Designing an antibody against 5-hydroxyisourate hydrolase

This site on mammalian 5-hydroxyisourate hydrolase poses a problem of mixed chemistry. Its strands expose leucines, while nearby loops carry aspartates, arginines and a tyrosine. A binder has to cover greasy surface while leaving the polar groups access to water or a suitable partner.

Target sequence: MESKSSPLTTHVLDTASGLPAQGLCLRLSRLEDLTQQWTELRKSYTDPDGRCPGLLTAGQMKPGIYKLSFDTEAYWMKRGQESFYPYVEVVFTIAKETQKFHVPLLLSPWSYTTYRGS

Starting antibody Fv: VH: EVQLVQSGAEVKKPGESLKISCKGSGYDFAIHFLGWVRQMPGKGLEWMGDIFPLVSFTTYSEKFKVQVTISADKSISTAYLQWSSLKASDTAMYYCARSLLDDGDGFTTALGYWGQGTLVTVSS VL: DIVMTQTPLSLSVTPGQPASISCRSSQSLSEESAKRYIHWYLQKPGQSPQLLIYKLSNRASGVPDRFSGSGSGTDFTLKISRVEAEDVGVYYCSQSKNLRTTFGQGTKVEIK

In silico complex, binder last:
Amino acid sequence: MESKSSPLTTHVLDTASGLPAQGLCLRLSRLEDLTQQWTELRKSYTDPDGRCPGLLTAGQMKPGIYKLSFDTEAYWMKRGQESFYPYVEVVFTIAKETQKFHVPLLLSPWSYTTYRGS
Amino acid sequence: EVQLVQSGAEVKKPGESLKISCKGSGYDFAIHFLGWVRQMPGKGLEWMGDIFPLVSFTTYSEKFKVQVTISADKSISTAYLQWSSLKASDTAMYYCARSLLDDGDGFTTALGYWGQGTLVTVSS
Amino acid sequence: DIVMTQTPLSLSVTPGQPASISCRSSQSLSEESAKRYIHWYLQKPGQSPQLLIYKLSNRASGVPDRFSGSGSGTDFTLKISRVEAEDVGVYYCSQSKNLRTTFGQGTKVEIK
């Protein structure tokens, strides 16, 4: 089965509502070897399914350290909910450019969980 | 090999409690949705809800939301379906089912693996 | 919840002939949503349900190529190009959008 999305995907679930987290701002960044600074590759918003199509294209994927940054405070503010975390970041390593990664997020106002999907 | 093995058939009376189980093996139990499906005698399939065991994130069908409790014990790779007070109308076959592993589609699931079913009979 | 409505509820087919089962959702699904959340199951007599078609058109492991799924919007179809005796049972469509699964009522397929 061939993937119709980027080699890097995410899916965000709002565990307080029991629905996908729609309208959550996220940013994908890669760590620059020489400067040790993050370069933003993509800014996007989760769609009604809690997904972000086209997060990274195959040609953009290189070995390195990447970060997904989720603007969770803004998400909860629009819902009238106080949150413990001002934002959530997930940092991970891509060792081979041919790999496919799924980085899901289970999100609540007071906790979050991620794991590497297959 | 992914396997879902359910607890045996139950014969109960109205008002009694019941907890039936589904033990998963051959996969990482904690990171896959495992759902419960009811089939009343001679009727179709009804999704009751599911659980993501890692954090006990549970979703219920509106019909079953207050009627049953879904839970899991990750340490023994087992999910549960529980009633506090059975009714005769709870007589049915109950299946557990797990999402399809090879789908990189995140938390949305086709139910790729099914248990053998647990027949629950509730009669006075 | 998204209601899935199957037609027909019962289908009697001569072996070797095609069969078609329709499923209509109460809400329109985008092309992307249909390719993620529309599935078909078969329950043979006396057995647990089994996944037949997932994500609109993908056959589950071991499912013969005479089975195909398609559709868009609110209308989804399972086709069996040549019905065989082993295909008897009850077929269910389903959707799994928004962390909620709902099944159609089922279509009982019998051999004439």
């Amino acid at each position: 089965m061939e993937s119709k999305s980027s080699p890097l995907t995410t899916h965000v679930l709002d565990t307080a509502s029991g629905l996908p987290a729609q309208g959550l701002c996220l940013r994908l960044s890669r760590l620059e070897d020489l400067t040790q600074q993050w370069t933003e590759l993509r800014k996007s918003y989760t769609d009604p399914d809690g997904r972000c199509p086209g997060l990274l294209t195959a040609g953009q994927m290189k070995p390195g350290i990447y970060k997904l940054s989720f603007d969770t405070e803004a998400y909860w503010m629009k819902r009238g909910q106080e949150s413990f975390y001002p934002y959530v970041e997930v940092v991970f390593t891509i060792a081979k450019e041919t790999q496919k990664f799924h980085v899901p997020l289970l999100l609540s106002p007071w906790s979050y969980t991620t794991y590497r999907g297959s | 090999e992914v396997q879902l093995v359910q607890s045996g058939a139950e014969v109960k009376k109205p008002g009694e409690s019941l907890k039936i189980s589904c033990k998963g093996s051959g996969y990482d139990f904690a990171i896959h949705f495992l759902g419960w499906v009811r089939q009343m005698p001679g009727k179709g399939l009804e999704w009751m809800g599911d659980i993501f065991p890692l954090v006990s994130f549970t979703t219920y069908s509106e019909k079953f939301k207050v009627q049953v409790t879904i839970s899991a014990d990750k340490s023994i790779s087992t999910a549960y379906l529980q009633w506090s007070s059975l009714k005769a109308s709870d007589t049915a076959m109950y299946y557990c089912a797990r999402s399809l592993l090879d789908d990189g589609d995140g938390f949305t699931t086709a139910l790729g693996y099914w248990g053998q079913g647990t027949l629950v009979t509730v009669s006075s | 919840d998204i209601v899935m409505t199957q037609t027909p509820l019962s289908l009697s087919v001569t072996p070797g002939q095609p069969a078609s089962i329709s499923c209509r959702s109460s809400q329109s699904l985008s092309e992307e949503s249909a390719k993620r959340y529309i599935h078909w199951y078969l329950q043979k007599p006396g057995q647990s349900p089994q996944l037949l078609i997932y994500k609109l058109s993908n056959r589950a492991s071991g499912v013969p190529d005479r089975f195909s799924g398609s559709g868009s919007g609110t209308d989804f179809t399972l086709k069996i190009s040549r019905v065989e005796a082993e295909d008897v049972g009850v077929y269910y469509c389903s959707q799994s959008k928004n962390l909620r699964t709902t099944f159609g009522q089922g279509t009982k397929v019998e051999i004439k």

Every structure here is modelled, and every verdict on binding is a prediction from the modelled interface, not a measurement. Binder residues carry H: for the heavy chain or L: for the light chain, and target residues have no prefix. Numbering runs sequentially along each chain, not by an antibody scheme. Each candidate is made from the parent, the best design so far, and replaces it only if predicted to be better.

1. H:T59, in CDR-H2, has no lasting contact with the target. Is the H:T59→V variant predicted to be a stronger binder? Yes, much stronger, and it becomes the parent. The valine only grazes G18, while H:L54 gains contact with Y115. Trading a hydroxyl for a methyl may help the loop settle against the target, though the contacts hardly explain so large a gain.

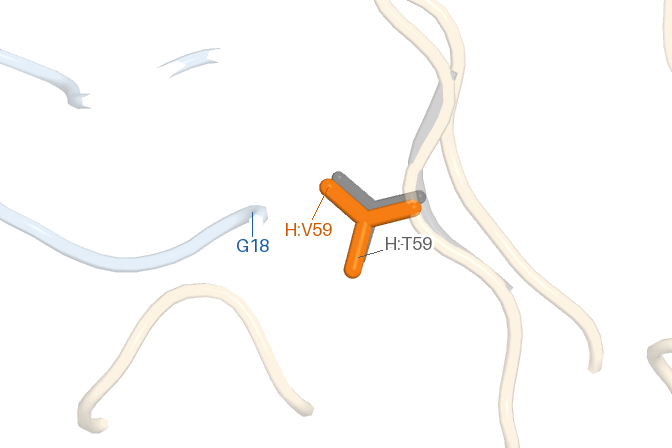
H:T59→V beside G18, with the old side chain gray, the new one orange and the target's residues blue. Here and below, any dashes link polar atoms that lie close in one sampled model; only those that persist from model to model count as bonds in the text.

2. H:F107, in CDR-H3, lies against H11, L13, P104, L106 and Y115, and its backbone hydrogen-bonds to H11. Does H:F107→M make a better binder in the model? No, it is about the same, and the parent stays. Methionine gives up those contacts for a backbone hydrogen bond to R51. Why losing so much packing costs so little is unclear.

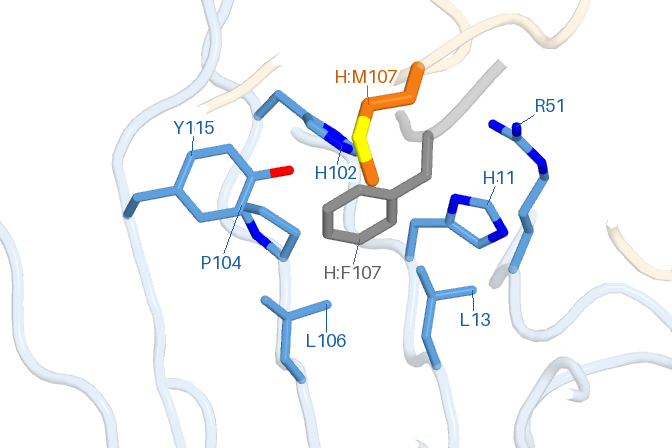
H:F107→M among H11, L13, R51, P104, L106 and Y115.

3. H:F52, in CDR-H2, rests on L106 and Y115. Could H:F52→W weaken the interaction? Yes, it is predicted to weaken it greatly. Tryptophan reaches the same partners, but H:L54 loses T113 and Y115, and L:L99 loses L19. The larger ring probably props the surfaces apart.

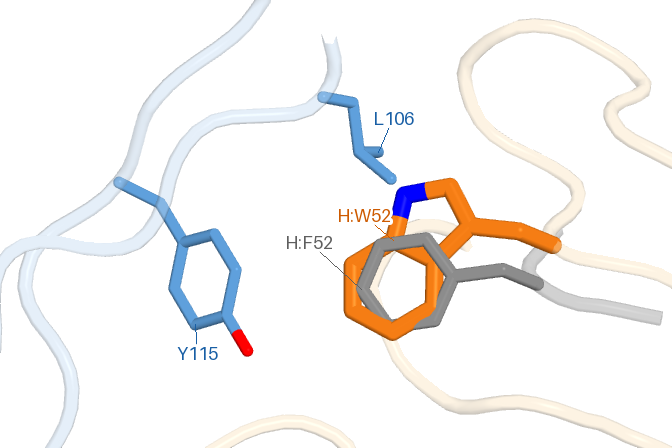
H:F52→W with L106 and Y115.

4. This candidate combines H:F57→A, H:D105→W, L:R36→D and L:K97→R. In the parent, H:F57 in CDR-H2 covers T15 and G18, H:D105 in CDR-H3 forms a salt bridge with R51, and L:R36 in CDR-L1 forms one with D49. L:K97 in CDR-L3 has no regular partner. Is the variant expected to bind more strongly? No, far more weakly, and the model cannot place it reliably. Removing a ring, breaking the charge pairs and setting an acid near D49 could each contribute.

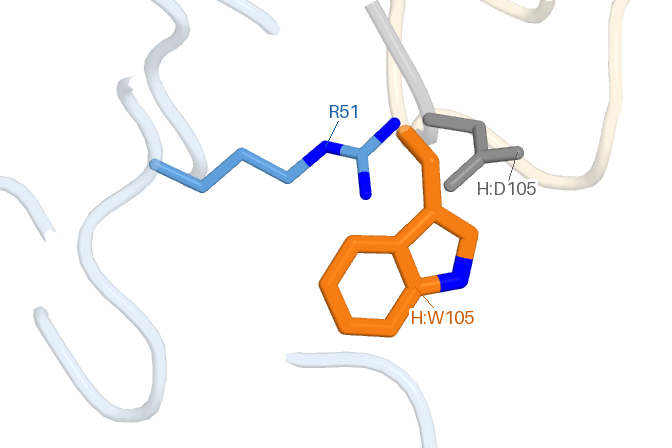
H:D105→W with R51.

5. L:E32, in CDR-L1, sits near D47, acid beside acid. Does L:E32→I improve predicted binding? No, it makes it worse. Isoleucine removes the like-charge pairing but finds no contact of its own, while the backbone of H:G104 gains a hydrogen bond to T9. These changes do not explain the loss; perhaps a greasy side chain is poorly suited to this spot on the loop.

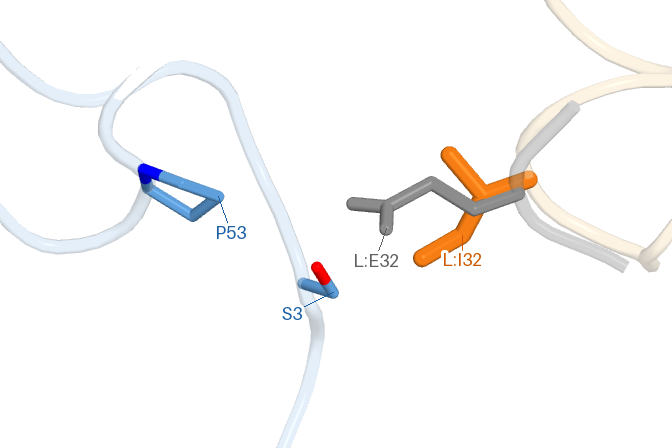
L:E32→I with S3 and P53.

6. The ring of H:F57 lies over T15 and G18. Could H:F57→Y, which adds only a hydroxyl, weaken the interaction? Yes, the prediction is far weaker binding. No dependable pose emerges, so the new contacts are unknown. The tip of the ring may sit where a hydroxyl has neither room nor a hydrogen-bond partner.

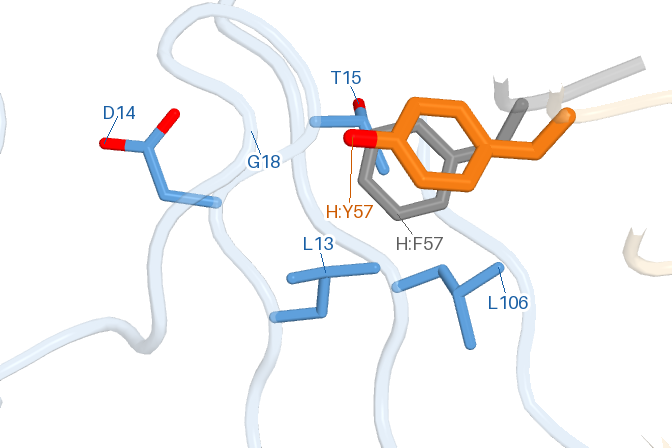
H:F57→Y with L13, D14, T15, G18 and L106.

7. Here L:E32→S, L:K35→G and L:R36→Y in CDR-L1 join L:R100→L in CDR-L3. L:E32 is near D47, L:K35 has no firm contact, L:R36 pairs with D49 while leaning on R51, and L:R100 hydrogen-bonds to the backbone of G18. Is this variant a stronger binder in the model? No, a much weaker one, with no trustworthy pose. Losing the arginines' polar contacts is a plausible cause, but the swaps cannot be judged separately.

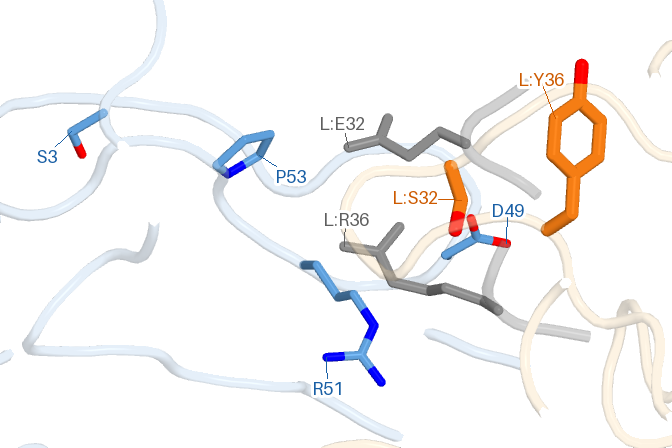
L:R36→Y and L:E32→S with S3, D49, R51 and P53.

8. This candidate takes H:S99→G, H:L101→D and H:F107→M in CDR-H3, plus L:I38→L in CDR-L1. Of the old residues, only H:F107 consistently touches the target, on the patch around H11, L13 and Y115. Do these swaps make a better predicted binder? Yes, they do, and all pass into the new parent. H:M107 lies against H11, L13 and Y115, H:D101 brushes S118, and the other swapped residues stay out of contact. Methionine alone makes little difference in candidate 2, so the gain seems to need at least one of its companions, perhaps to reshape CDR-H3.

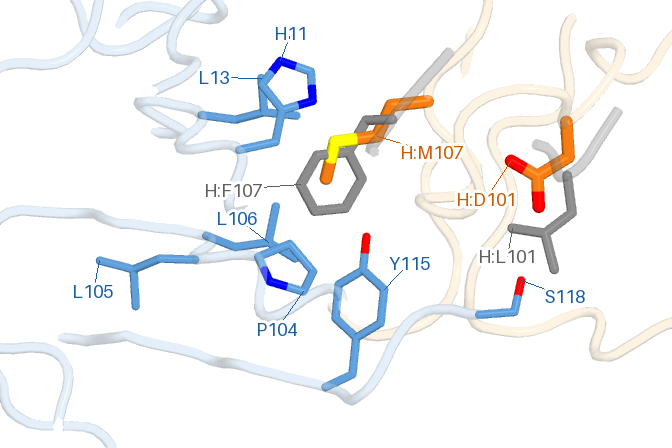
H:F107→M and H:L101→D with H11, L13, P104, L106, Y115 and S118.

9. H:D28→N and H:H32→Y in CDR-H1 come with H:V59→T in CDR-H2 and L:L29→F in CDR-L1. H:V59 grazes G18, and the others have no stable contact. Could changing such peripheral residues weaken the interaction? Yes, predicted binding falls sharply. H:Y32 just reaches S118, but L:L99 loses L19 and P20, and L:R100 loses its bond to G18. Undoing the valine of candidate 1 is a likely contributor, although the other swaps may share the blame.

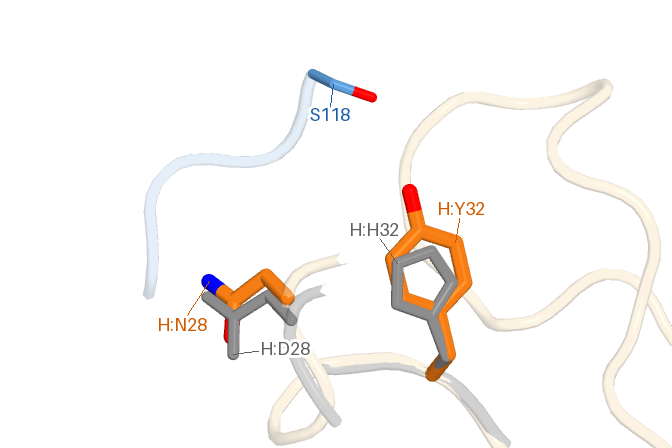
H:H32→Y and H:D28→N with S118.

10. L:L99, in CDR-L3, nestles against L13, L19 and P20. Is the L:L99→S variant computed to be a stronger binder? No, a far weaker one. Serine only skims L13 and G18. Although H:D105 gains contact with P104, H:M107 loses Y115 and L:R100 loses its bond to G18. A small polar side chain probably cannot fill this hydrophobic patch or support the contacts around it.

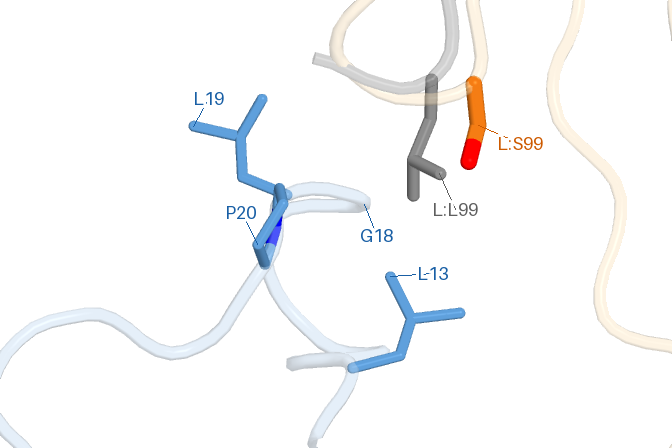
L:L99→S with L13, G18, L19 and P20.

11. The swaps are H:D105→S, L:R36→L, L:Y37→S and L:N98→Y. H:D105 now pairs with R51 and hydrogen-bonds to H11, H102 and, through its backbone, Y115. L:R36 and L:Y37 hold D49, and L:N98 in CDR-L3 rests on L19. Does this set make a better binder? No, a worse one is predicted. H:S105 keeps only the backbone bond, L:L36 touches D49 without a salt bridge, L:S37 loses contact, and L:Y98 stays on L19. The likeliest cost is the lost polar network around D49 and R51, though no single swap is isolated.

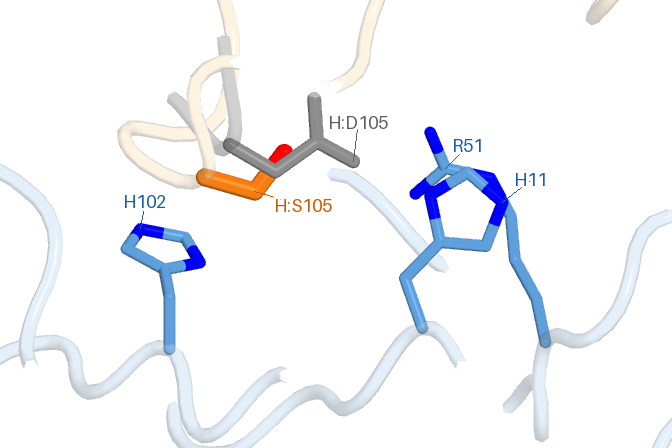
H:D105→S with H11, R51 and H102.

12. H:V59 makes only glancing contact with G18. Could H:V59→T, on its own, weaken the interaction? Yes, the model expects a large loss. Threonine has no lasting contact with the target. This mirrors candidate 1 and could account for candidate 9. Since the side chains are nearly the same shape, the preference probably comes from valine being nonpolar.

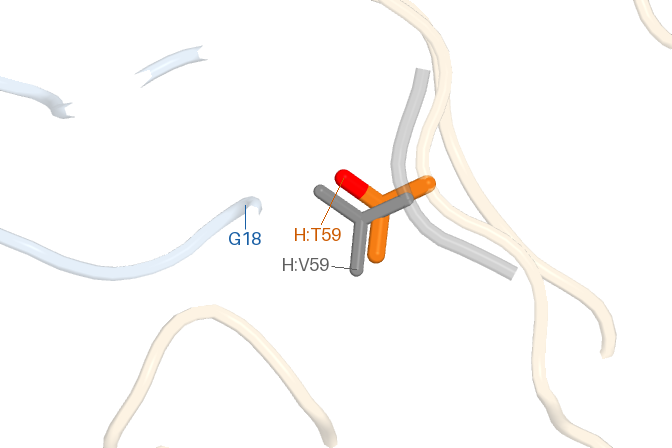
H:V59→T with G18.

13. H:L54, in CDR-H2, sits against T113 and Y115. Is the H:L54→R variant predicted to bind more strongly? No, more weakly. Arginine keeps T113 and hydrogen-bonds to the backbone of T114, but leaves Y115. Elsewhere H:D105 gains P104, while H:F57 loses L13 and L:L99 loses P20. The new hydrogen bond apparently does not repay the lost hydrophobic contact.

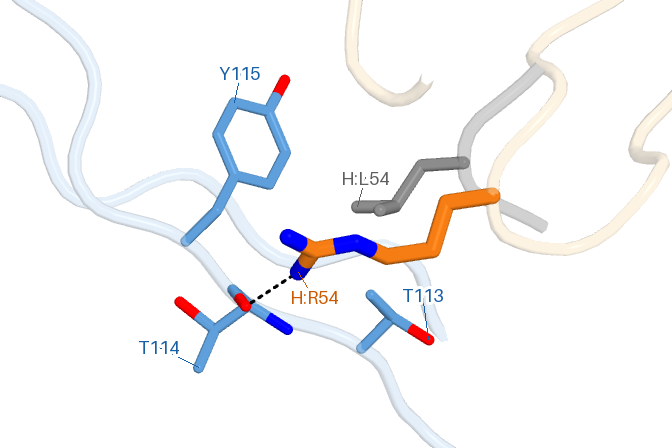
H:L54→R with T113, T114 and Y115.

14. L:S96, in CDR-L3, makes no sustained contact with the target. Does L:S96→T make a better binder in the model? Yes, it does, and this candidate becomes the parent. Threonine also stays off the target, so the contacts offer no explanation. Its extra methyl may steady the loop that presents L:N98, L:L99 and L:R100.

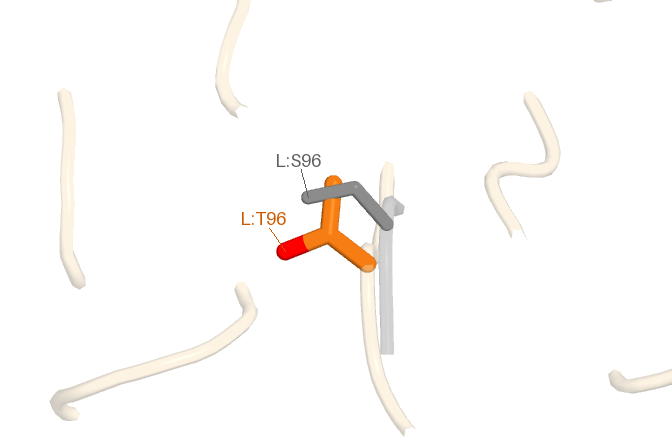
L:S96→T, with no target residue near enough to be drawn.

15. L:N98 lies against L19. Could L:N98→Y, this time alone, weaken the interaction? Yes, it is expected to weaken it a great deal. Tyrosine brushes G18, L19, P20 and P48 without settling on any of them. The rigid ring may be too bulky to sit where asparagine does.

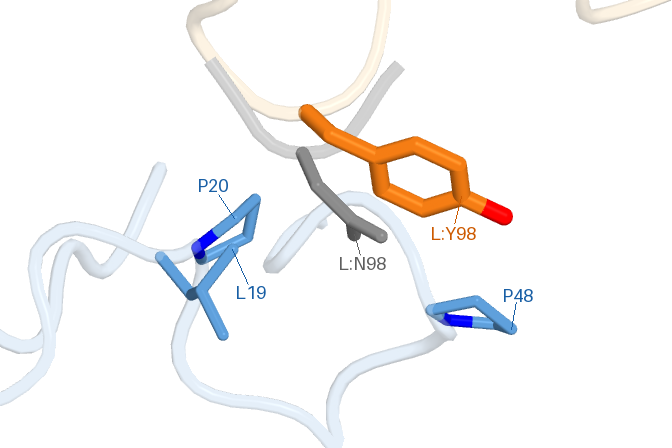
L:N98→Y with L19, P20 and P48.

16. L:N98→M replaces the same asparagine on L19 with a flexible, nonpolar side chain. Is this variant a stronger predicted binder? No, a much weaker one. Methionine lies against both L19 and P20, while H:M107 loses L106. Added local packing is evidently not enough. Taken with the tyrosine, this suggests that asparagine's small size or its amide matters to the loop.

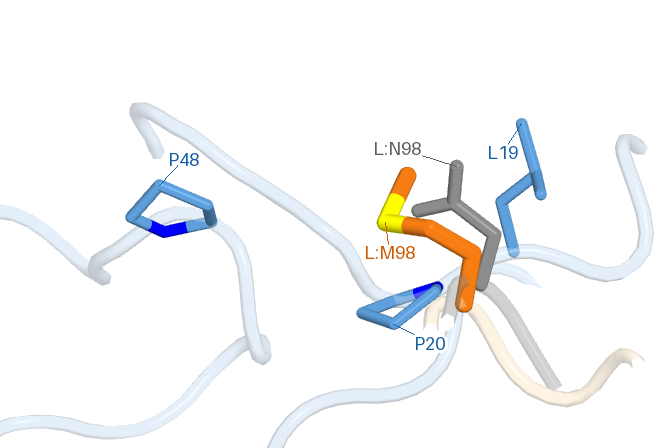
L:N98→M with L19, P20 and P48.

17. This candidate combines H:F57→N, H:D105→P, L:Y37→I and L:N98→R. In the parent, H:F57 covers L13, T15 and G18; H:D105 engages H11, R51, P104 and Y115; L:Y37 hydrogen-bonds to D49; and L:N98 touches L19. Do the swaps improve modelled binding? No, they worsen it, and the antibody takes a different pose. H:N57 hydrogen-bonds to the backbone of K78, H:P105 meets Y87, and L:I37 and L:R98 find no steady partner. Removing several anchors together probably leaves too little to hold the original arrangement.

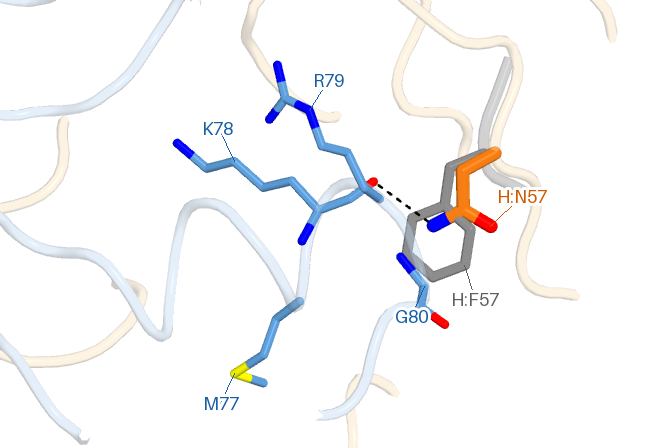
H:F57→N with M77, K78, R79 and G80, the old binder laid onto the new pose.

The best design overall is candidate 14, predicted to bind far better than the start, with a confidently modelled interface. It carries H:T59→V, H:S99→G, H:L101→D, H:F107→M, L:I38→L and L:S96→T.

Final sequences: VH: EVQLVQSGAEVKKPGESLKISCKGSGYDFAIHFLGWVRQMPGKGLEWMGDIFPLVSFTVYSEKFKVQVTISADKSISTAYLQWSSLKASDTAMYYCARGLDDDGDGMTTALGYWGQGTLVTVSS VL: DIVMTQTPLSLSVTPGQPASISCRSSQSLSEESAKRYLHWYLQKPGQSPQLLIYKLSNRASGVPDRFSGSGSGTDFTLKISRVEAEDVGVYYCSQTKNLRTTFGQGTKVEIK

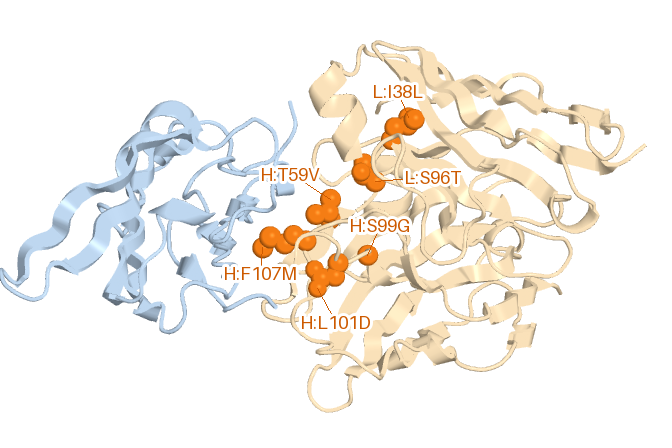
The whole final complex, with the target pale blue, the binder pale orange and the side chains that differ from the start as orange spheres.

Against this target, the predictions favor closely fitted nonpolar side chains over the strands and Y115. H:F52 and H:V55 cover L106, H:L54 lies on T113 and Y115, H:F57 covers L13, T15 and G18, and L:L99 fills the patch of L13, L19 and P20. Heavy-chain position 107, over H11 and L13, accepts phenylalanine or methionine.

At the charged loop, the favored design offers complementary partners: H:D103 and H:D105 for R51, and L:R36 and L:Y37 for D49. L:R100 adds a hydrogen bond to the backbone of G18. Support for these polar roles comes from modelled contacts and combined swaps, so their individual worth is less certain. Single swaps give firmer support to the compact H:V59, L:T96 and L:N98, even though the valine and threonine have little or no contact with the target.

The predictions argue against enlarging H:F52 or L:N98, adding a hydroxyl at H:F57 or H:V59, putting arginine at H:L54, shrinking L:L99 to serine, replacing L:E32 with isoleucine, and stripping away the partners of D49 and R51 together.